The target is a peptidase A2 domain-containing protein from unclassified Candidatus Omnitrophota, possibly a single domain of it.

Target sequence: MAVTTFRYRREPSQAFGTTLRPIASVLLATSTARLEVAMYIDSGADMTLIPFHLGRSLGFRQRPTDRVLELSGISGAGVPYLLRTVRLRIGTRWLKIRLAWVLIEEVPLLLGRADLFPKCQILFDEHDERVLFTFRSGEMG

Starting minibinder sequence: EEFYTLRFPSDNGELEFKVLEEYRNRDGELEYVAEIYFYSRRSGRRTYLSIQLVRKDDDGDYVFVD

Backbone model:
Amino acid sequence: MAVTTFRYRREPSQAFGTTLRPIASVLLATSTARLEVAMYIDSGADMTLIPFHLGRSLGFRQRPTDRVLELSGISGAGVPYLLRTVRLRIGTRWLKIRLAWVLIEEVPLLLGRADLFPKCQILFDEHDERVLFTFRSGEMG
Amino acid sequence: EEFYTLRFPSDNGELEFKVLEEYRNRDGELEYVAEIYFYSRRSGRRTYLSIQLVRKDDDGDYVFVD
Repeated sequence: MAVTTFRYRREPSQAFGTTLRPIASVLLATSTARLEVAMYIDSGADMTLIPFHLGRSLGFRQRPTDRVLELSGISGAGVPYLLRTVRLRIGTRWLKIRLAWVLIEEVPLLLGRADLFPKCQILFDEHDERVLFTFRSGEMG
Repeated sequence: EEFYTLRFPSDNGELEFKVLEEYRNRDGELEYVAEIYFYSRRSGRRTYLSIQLVRKDDDGDYVFVD
């Protein structure tokens, strides 16, 4: 079994002064690009989200064959996105995931459930300010 | 205040744009610098997305410049 550990990050919070967030530093890759990004790990998110510019940097382009989908929020206003597939690396493990390429910039970088959470165990250890990903043993080469 | 519709399938909305500027490309065809919006039929609201380039295709429909 392979274990990868990330430290929680302290971030400003209007309500609490600072807050601890479980953030993983990961690679997102396509055939044309590879980007290291810090993503909030959110077990309440159905899918991974990236903002518009990040998808452009990964080589995504809007095409007439795309279908625009909506994310629902607390405000009730839909946020439009396009579905895309990328390669995701956490530690030494590569995964193929589907994500929401959100068509606005003002969205968090979220690492969500789809295609990721079934493949690993995630331990949120807030006392020690660490998050651990455990993947089943396998030779990657 | 005039909004144009991009040819873009969507279940419950449309991609729309407003023209900021127009110019001719090296082939003499018009391209538009445009503010892109999403109109949700569910909520009835327009949401600003981004600034992108738009052109007419051979069928006269508005599409993104690649």

All structures and binding effects described here come from computational prediction, not from measurement.

## Trial 1

F64→A shortens a side chain in the binder's fourth strand that rests against target Q62. With this mutation applied, predicted binding is reduced, and the starting sequence remains the working design. The variant cannot be placed reliably on the target. Alanine probably offers too little nonpolar surface to cover Q62.

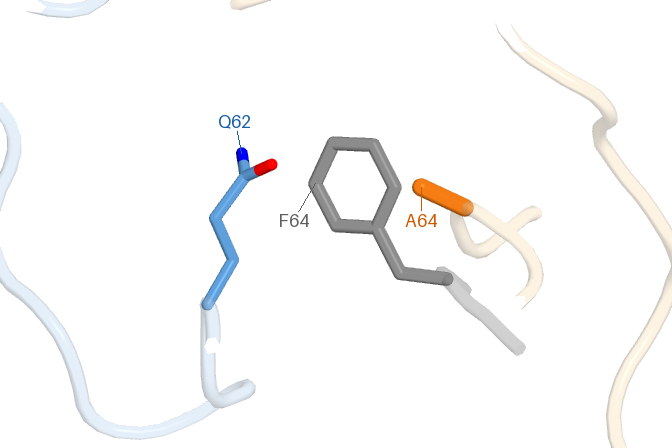
F64→A beside target Q62, with the old side chain in gray, the new one in orange and target residues in blue. Dashes in these pictures mark polar contacts in a single prediction; the text goes by what most predictions agree on, which may be fewer bonds.

## Trial 2

T47→I replaces a threonine in the binder's third strand that grazes target G78. The modelled interface is plausibly more stable, and the variant becomes the working design. I47 lightly contacts target A77, G78 and P80, while binder P9 gains contact with target T65. A branched hydrocarbon likely suits this small nonpolar patch better than a hydroxyl does.

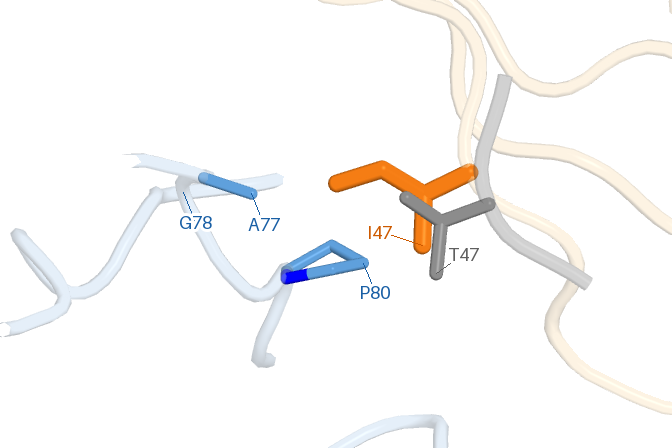
T47→I with target A77, G78 and P80.

## Trial 3

V63→K puts a positive charge in the binder's fourth strand, where valine only brushes target P64. Predicted binding is about the same, and the mutation is not kept. The lysine finds no lasting partner on the target, which suggests that the valine's marginal contact contributes little.

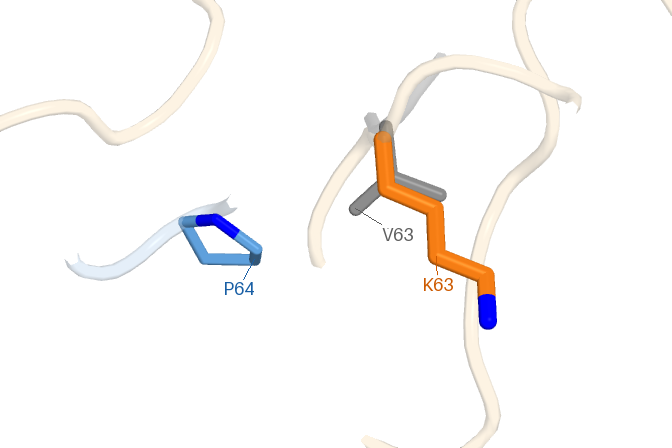
V63→K near target P64.

## Trial 4

F64→T exchanges the binder ring lying against target Q62 for a small, branched, polar side chain. Per the model, this probably impairs recognition of the target severely, so F64 stays. No dependable bound arrangement emerges. The position may need a nonpolar surface, which threonine's hydroxyl interrupts.

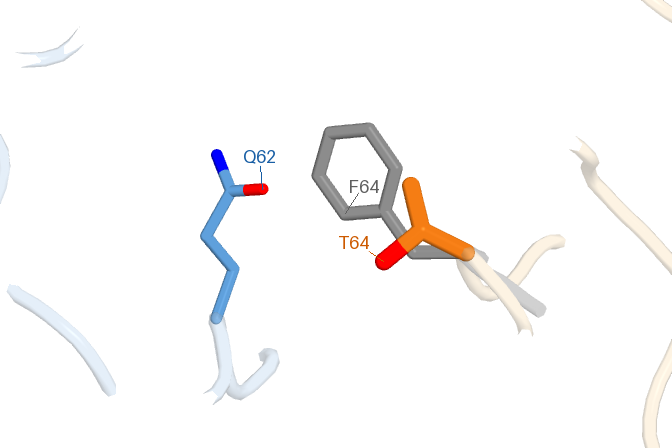
F64→T overlaid on the working design's pose, with target Q62.

## Trial 5

P9→Q/S10→A/R42→P alters three binder loop residues. P9 lies against target T65, S10 hydrogen-bonds to the backbone of target V68, and R42 forms a salt bridge with target E70. The computed binding call is a loss, and the set is discarded.

Q9 makes a backbone hydrogen bond with V68, as proline did in the starting design, but A10 only skims V68 and P42 has no persistent target contact. Binder S40 also loses its hydrogen bond to E70. Stripping these polar partners from E70 is a plausible cause, although the mutations cannot be judged separately.

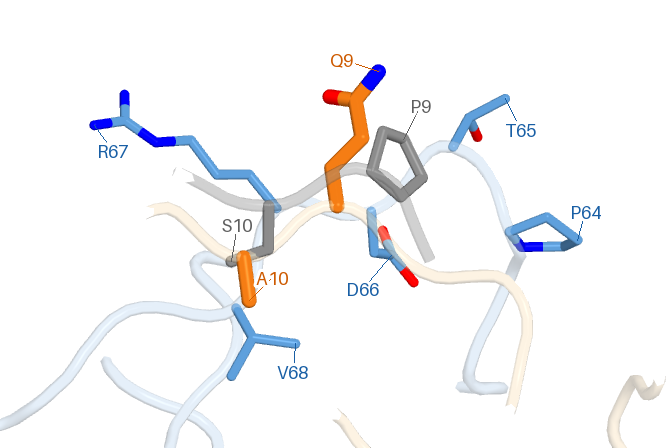
P9→Q and S10→A with target P64, T65, D66, R67 and V68.

## Trial 6

F38→L changes a residue in the binder's second strand whose ring sits against target V68, E70 and P80. With leucine in place, predicted binding is greatly reduced, and the working design is unchanged. The model cannot settle on a complex. Hydrophobicity alone seems insufficient here, and a broad, flat ring may be needed to span these target residues.

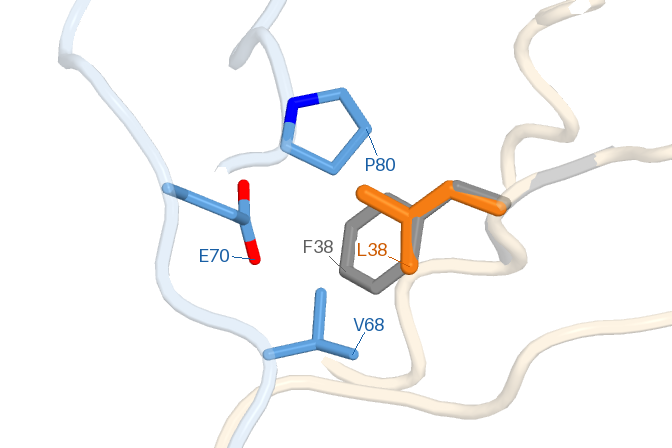
F38→L overlaid on the working design's pose, with target V68, E70 and P80.

## Trial 7

I47→Y introduces an aromatic ring where the binder's isoleucine lightly meets target A77, G78 and P80. The interface is predicted to be far less stable, so I47 is retained. The variant's position on the target is uncertain. Tyrosine may be too bulky for a site so close to the target backbone.

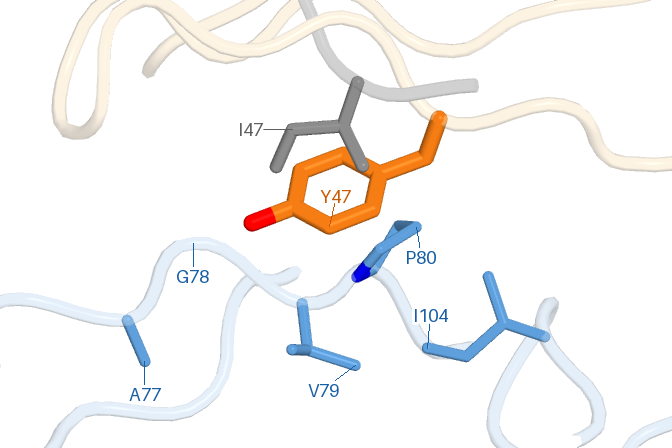
I47→Y with target A77, G78, V79, P80 and I104.

## Trial 8

F38→Y adds a hydroxyl to the binder ring that contacts target V68, E70 and P80. Binding is predicted to be stronger, and Y38 enters the working design. Tyrosine preserves the ring's contacts and adds a hydrogen bond to E70. Supplying a donor to this carboxylate likely outweighs the packing lost elsewhere, between binder P9 and target T65 and between binder L49 and target I104.

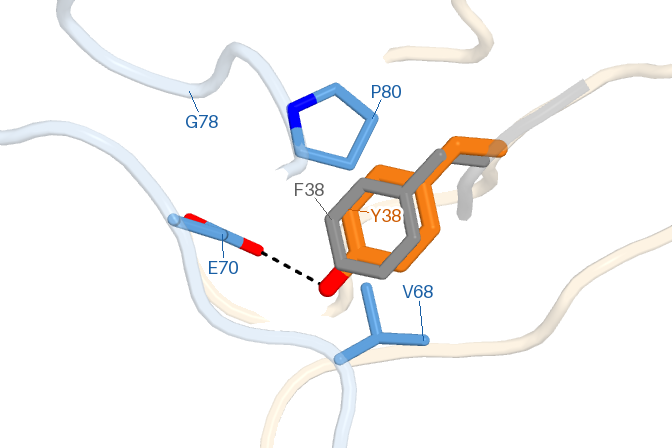
F38→Y with target V68, E70, G78 and P80.

## Trial 9

D66→N neutralizes the side chain of the binder's C-terminal residue, which just reaches target R61. Per the model, recognition of the target probably stays about as it was, and the mutation is not adopted. N66 lies against R61 and hydrogen-bonds to the backbone of target Q62, while binder L49 regains target I104. These additions bring no clear benefit, perhaps because a negative charge near arginine is given up in exchange.

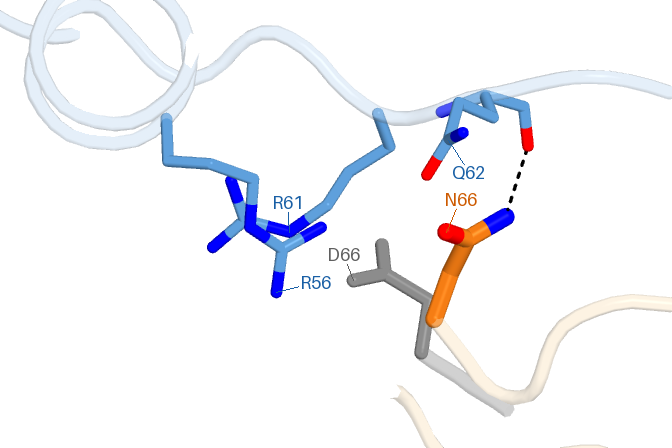
Binder D66→N with target R56, R61 and Q62.

## Trial 10

F8→Q replaces a binder loop phenylalanine that lies along target Q62, R63, P64, D66 and V68. The predicted binding call is a gain, and Q8 is carried forward.

Glutamine still contacts target P64, D66 and V68, and now hydrogen-bonds to the backbone of target R63 and D66. Binder P9 recovers its contact with target T65, while binder Q52 loses contact with target F52. This target loop presents backbone polar groups that an amide can satisfy and a phenyl ring cannot, which probably explains the gain.

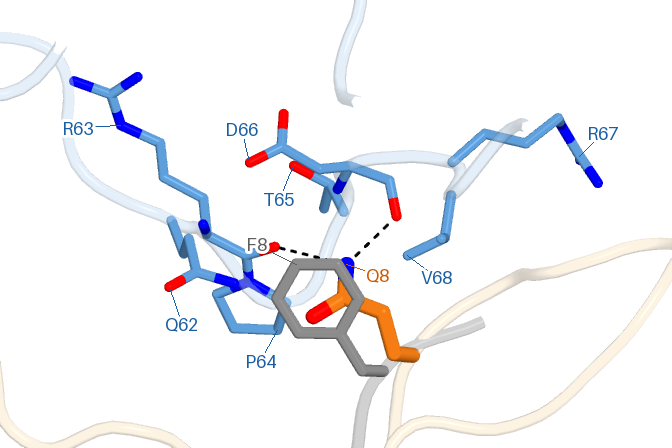
F8→Q with the target loop from Q62 to V68.

## Trial 11

D11→E/Y38→N/F64→M changes the binder's salt-bridge partner for target R67, its ring against target V68, E70 and P80, and its contact with target Q62. With these mutations applied, binding is expected to be greatly reduced, and none is kept. No trustworthy complex is obtained. Removal of the ring at position 38 is a reasonable suspect, given the leucine result, but this trial does not isolate it.

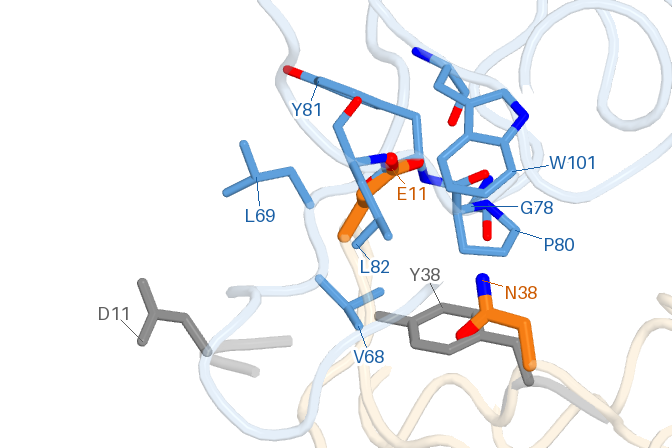
Y38→N and D11→E overlaid on the working design's pose, with target residues including V68, L69, G78 and P80.

## Trial 12

P9→Y replaces a binder loop proline that nestles against target T65, D66 and R67 and shares a backbone hydrogen bond with target V68. The modelled interface is plausibly much less stable, so P9 stays. The variant has no well-defined placement. Proline may hold the loop in a shape that favors backbone pairing, a restraint that tyrosine would remove while adding bulk.

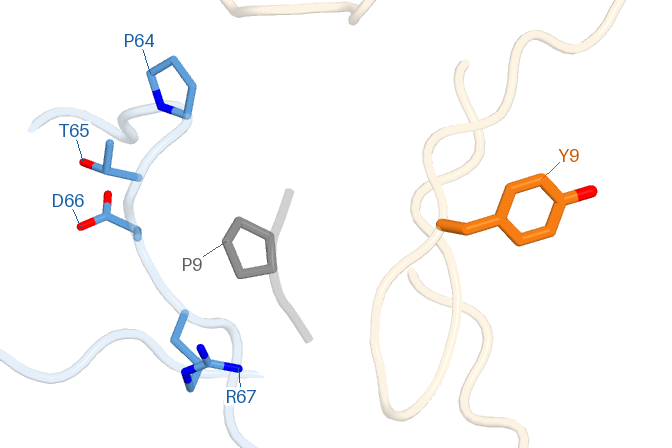
P9→Y overlaid on the working design's pose, with target P64, T65, D66 and R67.

## Trial 13

Q52→Y changes a residue in the binder's third strand that hydrogen-bonds to target Q62. Predicted binding is much weaker, and the variant is set aside. Y52 loses that bond and only grazes R56 in a target helix, while binder Q8 loses its packing against target D66. The lost bond may not account for so large an effect, and the rigid ring may also fit poorly.

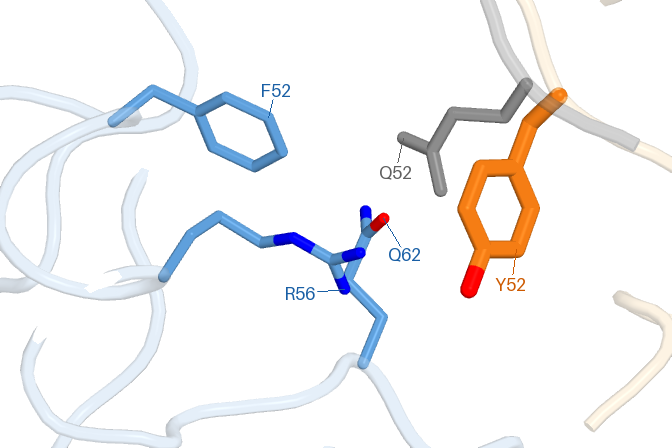
Binder Q52→Y with target F52, R56 and Q62.

## Trial 14

Q52→E converts the same binder amide, the partner of target Q62, into a carboxylate of similar size. Per the model, this probably leaves recognition of the target intact, and the working design keeps Q52.

E52 trades the hydrogen bond for a salt bridge with target R56. Binder S50 and V63 gain contact with target F52 and P64, respectively, while binder Q8 loses packing against target D66 and binder S10 loses its bond to the target V68 backbone. The changes appear to cancel, suggesting that a flexible polar side chain can use either partner.

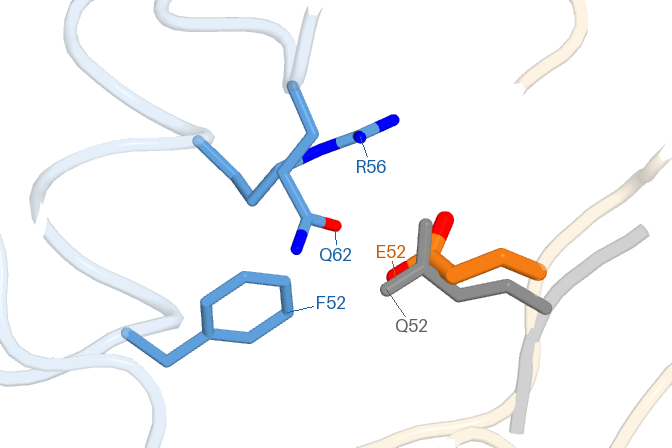
Binder Q52→E with target F52, R56 and Q62.

## Trial 15

L15→G removes a side chain in the binder's first strand that leans on target V68. The computed binding call is a loss, and L15 is retained. Glycine makes no sustained target contact. Although binder V63 gains contact with target P64, binder Q8 loses both that residue and its hydrogen bonds to the backbone of target R63 and D66. Leucine therefore seems both to cover V68 and to support the neighboring binder loop.

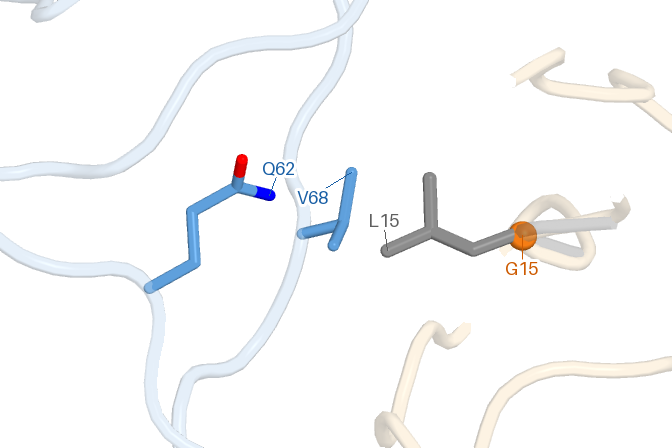
L15→G with target Q62 and V68.

## Trial 16

In D11→E/R45→K/I47→P, binder D11 starts in a salt bridge with target R67, R45 brushes target A77, and I47 lightly contacts target A77 through P80 and I104. With the set applied, predicted binding is reduced, and the working design stands.

E11 keeps the salt bridge and adds a backbone hydrogen bond with target V68 and contact with target L69. K45 still brushes A77, but P47 no longer engages the target. Binder L49 shifts from target L103 to I104, and binder Q8 loses target P64. Proline may distort the third strand, although its effect is not isolated.

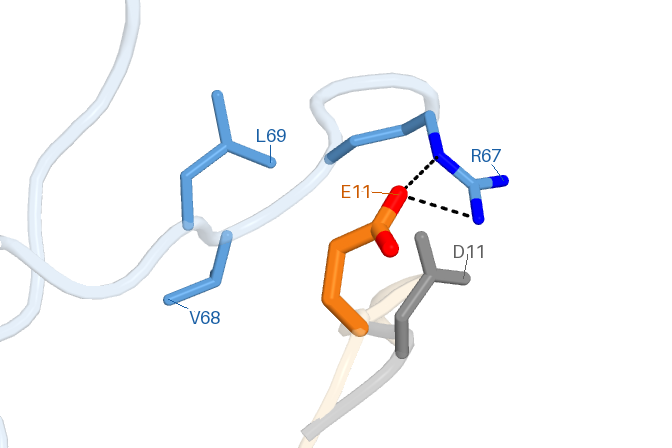
D11→E with target R67, V68 and L69.

## Trial 17

S43→T/F64→V/D66→N changes a binder loop serine that skims target A77, the binder ring against target Q62, and the binder's terminal aspartate near target R61. The modelled interface is plausibly more stable, and all three mutations join the working design.

T43 grazes target G78, V64 maintains the contact with Q62, and N66 lies against R61 and hydrogen-bonds to the Q62 backbone. Binder Q8 takes over from binder Q52 in hydrogen-bonding to Q62, and binder V63 settles against target P64. Q8's packing against target D66 and binder S10's bond to target V68 are lost.

D66→N alone made little difference in an earlier background, so the gain may depend on the combination. Valine resembles threonine in shape but lacks its hydroxyl, suggesting that nonpolar character matters more than a ring at binder position 64.

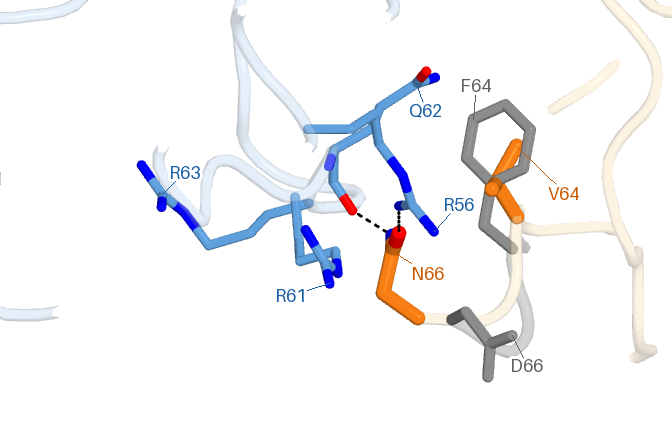
Binder D66→N and F64→V with target R56, R61, Q62 and R63.

## Trial 18

R7→K swaps one positive side chain for another at a binder loop position that marginally contacts target P64. Predicted binding is essentially the same, and R7 stays. Lysine makes the same faint contact, consistent with a peripheral position that accepts either residue.

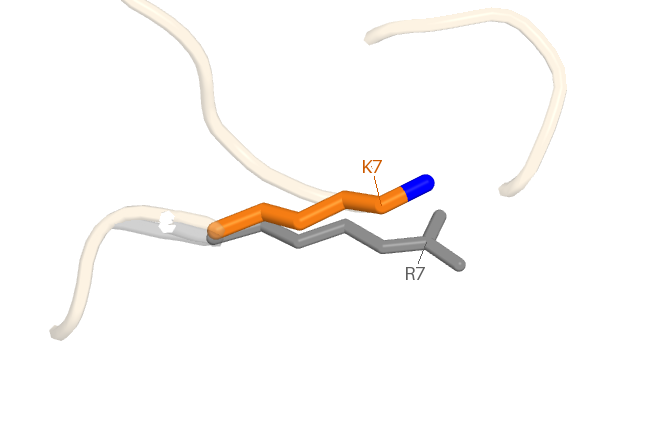
R7→K, with no target residue close enough to be drawn.

## Final design

The best design is that of trial 17, carrying F8→Q/F38→Y/S43→T/T47→I/F64→V/D66→N. Its interface is confidently modelled, and its predicted binding is far better than that of the starting design.

Final sequence: EEFYTLRQPSDNGELEFKVLEEYRNRDGELEYVAEIYYYSRRTGRRIYLSIQLVRKDDDGDYVVVN

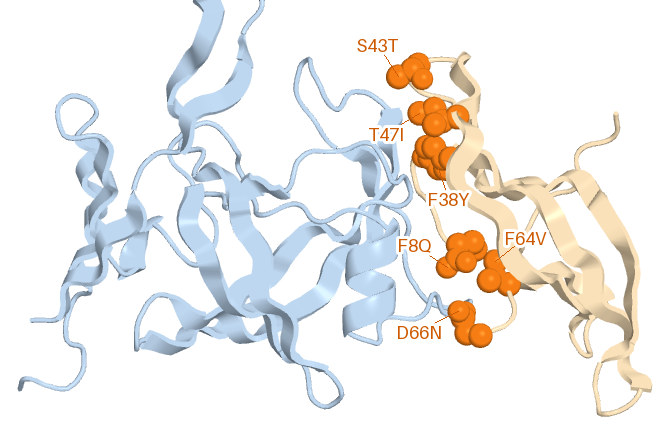
The whole final complex, with the target in pale blue, the binder in pale orange and side chains that differ from the start as orange spheres.

The predictions favor a binder that follows the target loop from R61 to V68 and reaches the strand residues E70, V79 and P80. Along the loop, they favor an amide at binder position 8 for backbone hydrogen bonds, proline at 9, an acidic residue at 11 facing R67, and leucine at 15 against V68. Binder position 64 appears to need a nonpolar side chain against target Q62, either phenylalanine or, in the final combination, valine.

On the strand side, the preferred arrangement has tyrosine at binder position 38, joined by binder S40 and R42 as polar partners for target E70. Aliphatic side chains at binder 47 and 49 cover target V79, P80 and L103. Binder positions 7, 63 and 66 tolerate the single substitutions tried, and 52 accepts glutamine or glutamate.

The predictions disfavor removing the ring at binder position 38, placing tyrosine at 9, 47 or 52, glycine at 15, and alanine or threonine at 64. Proline at 42 or 47 is also suspect, although each appears only alongside other mutations.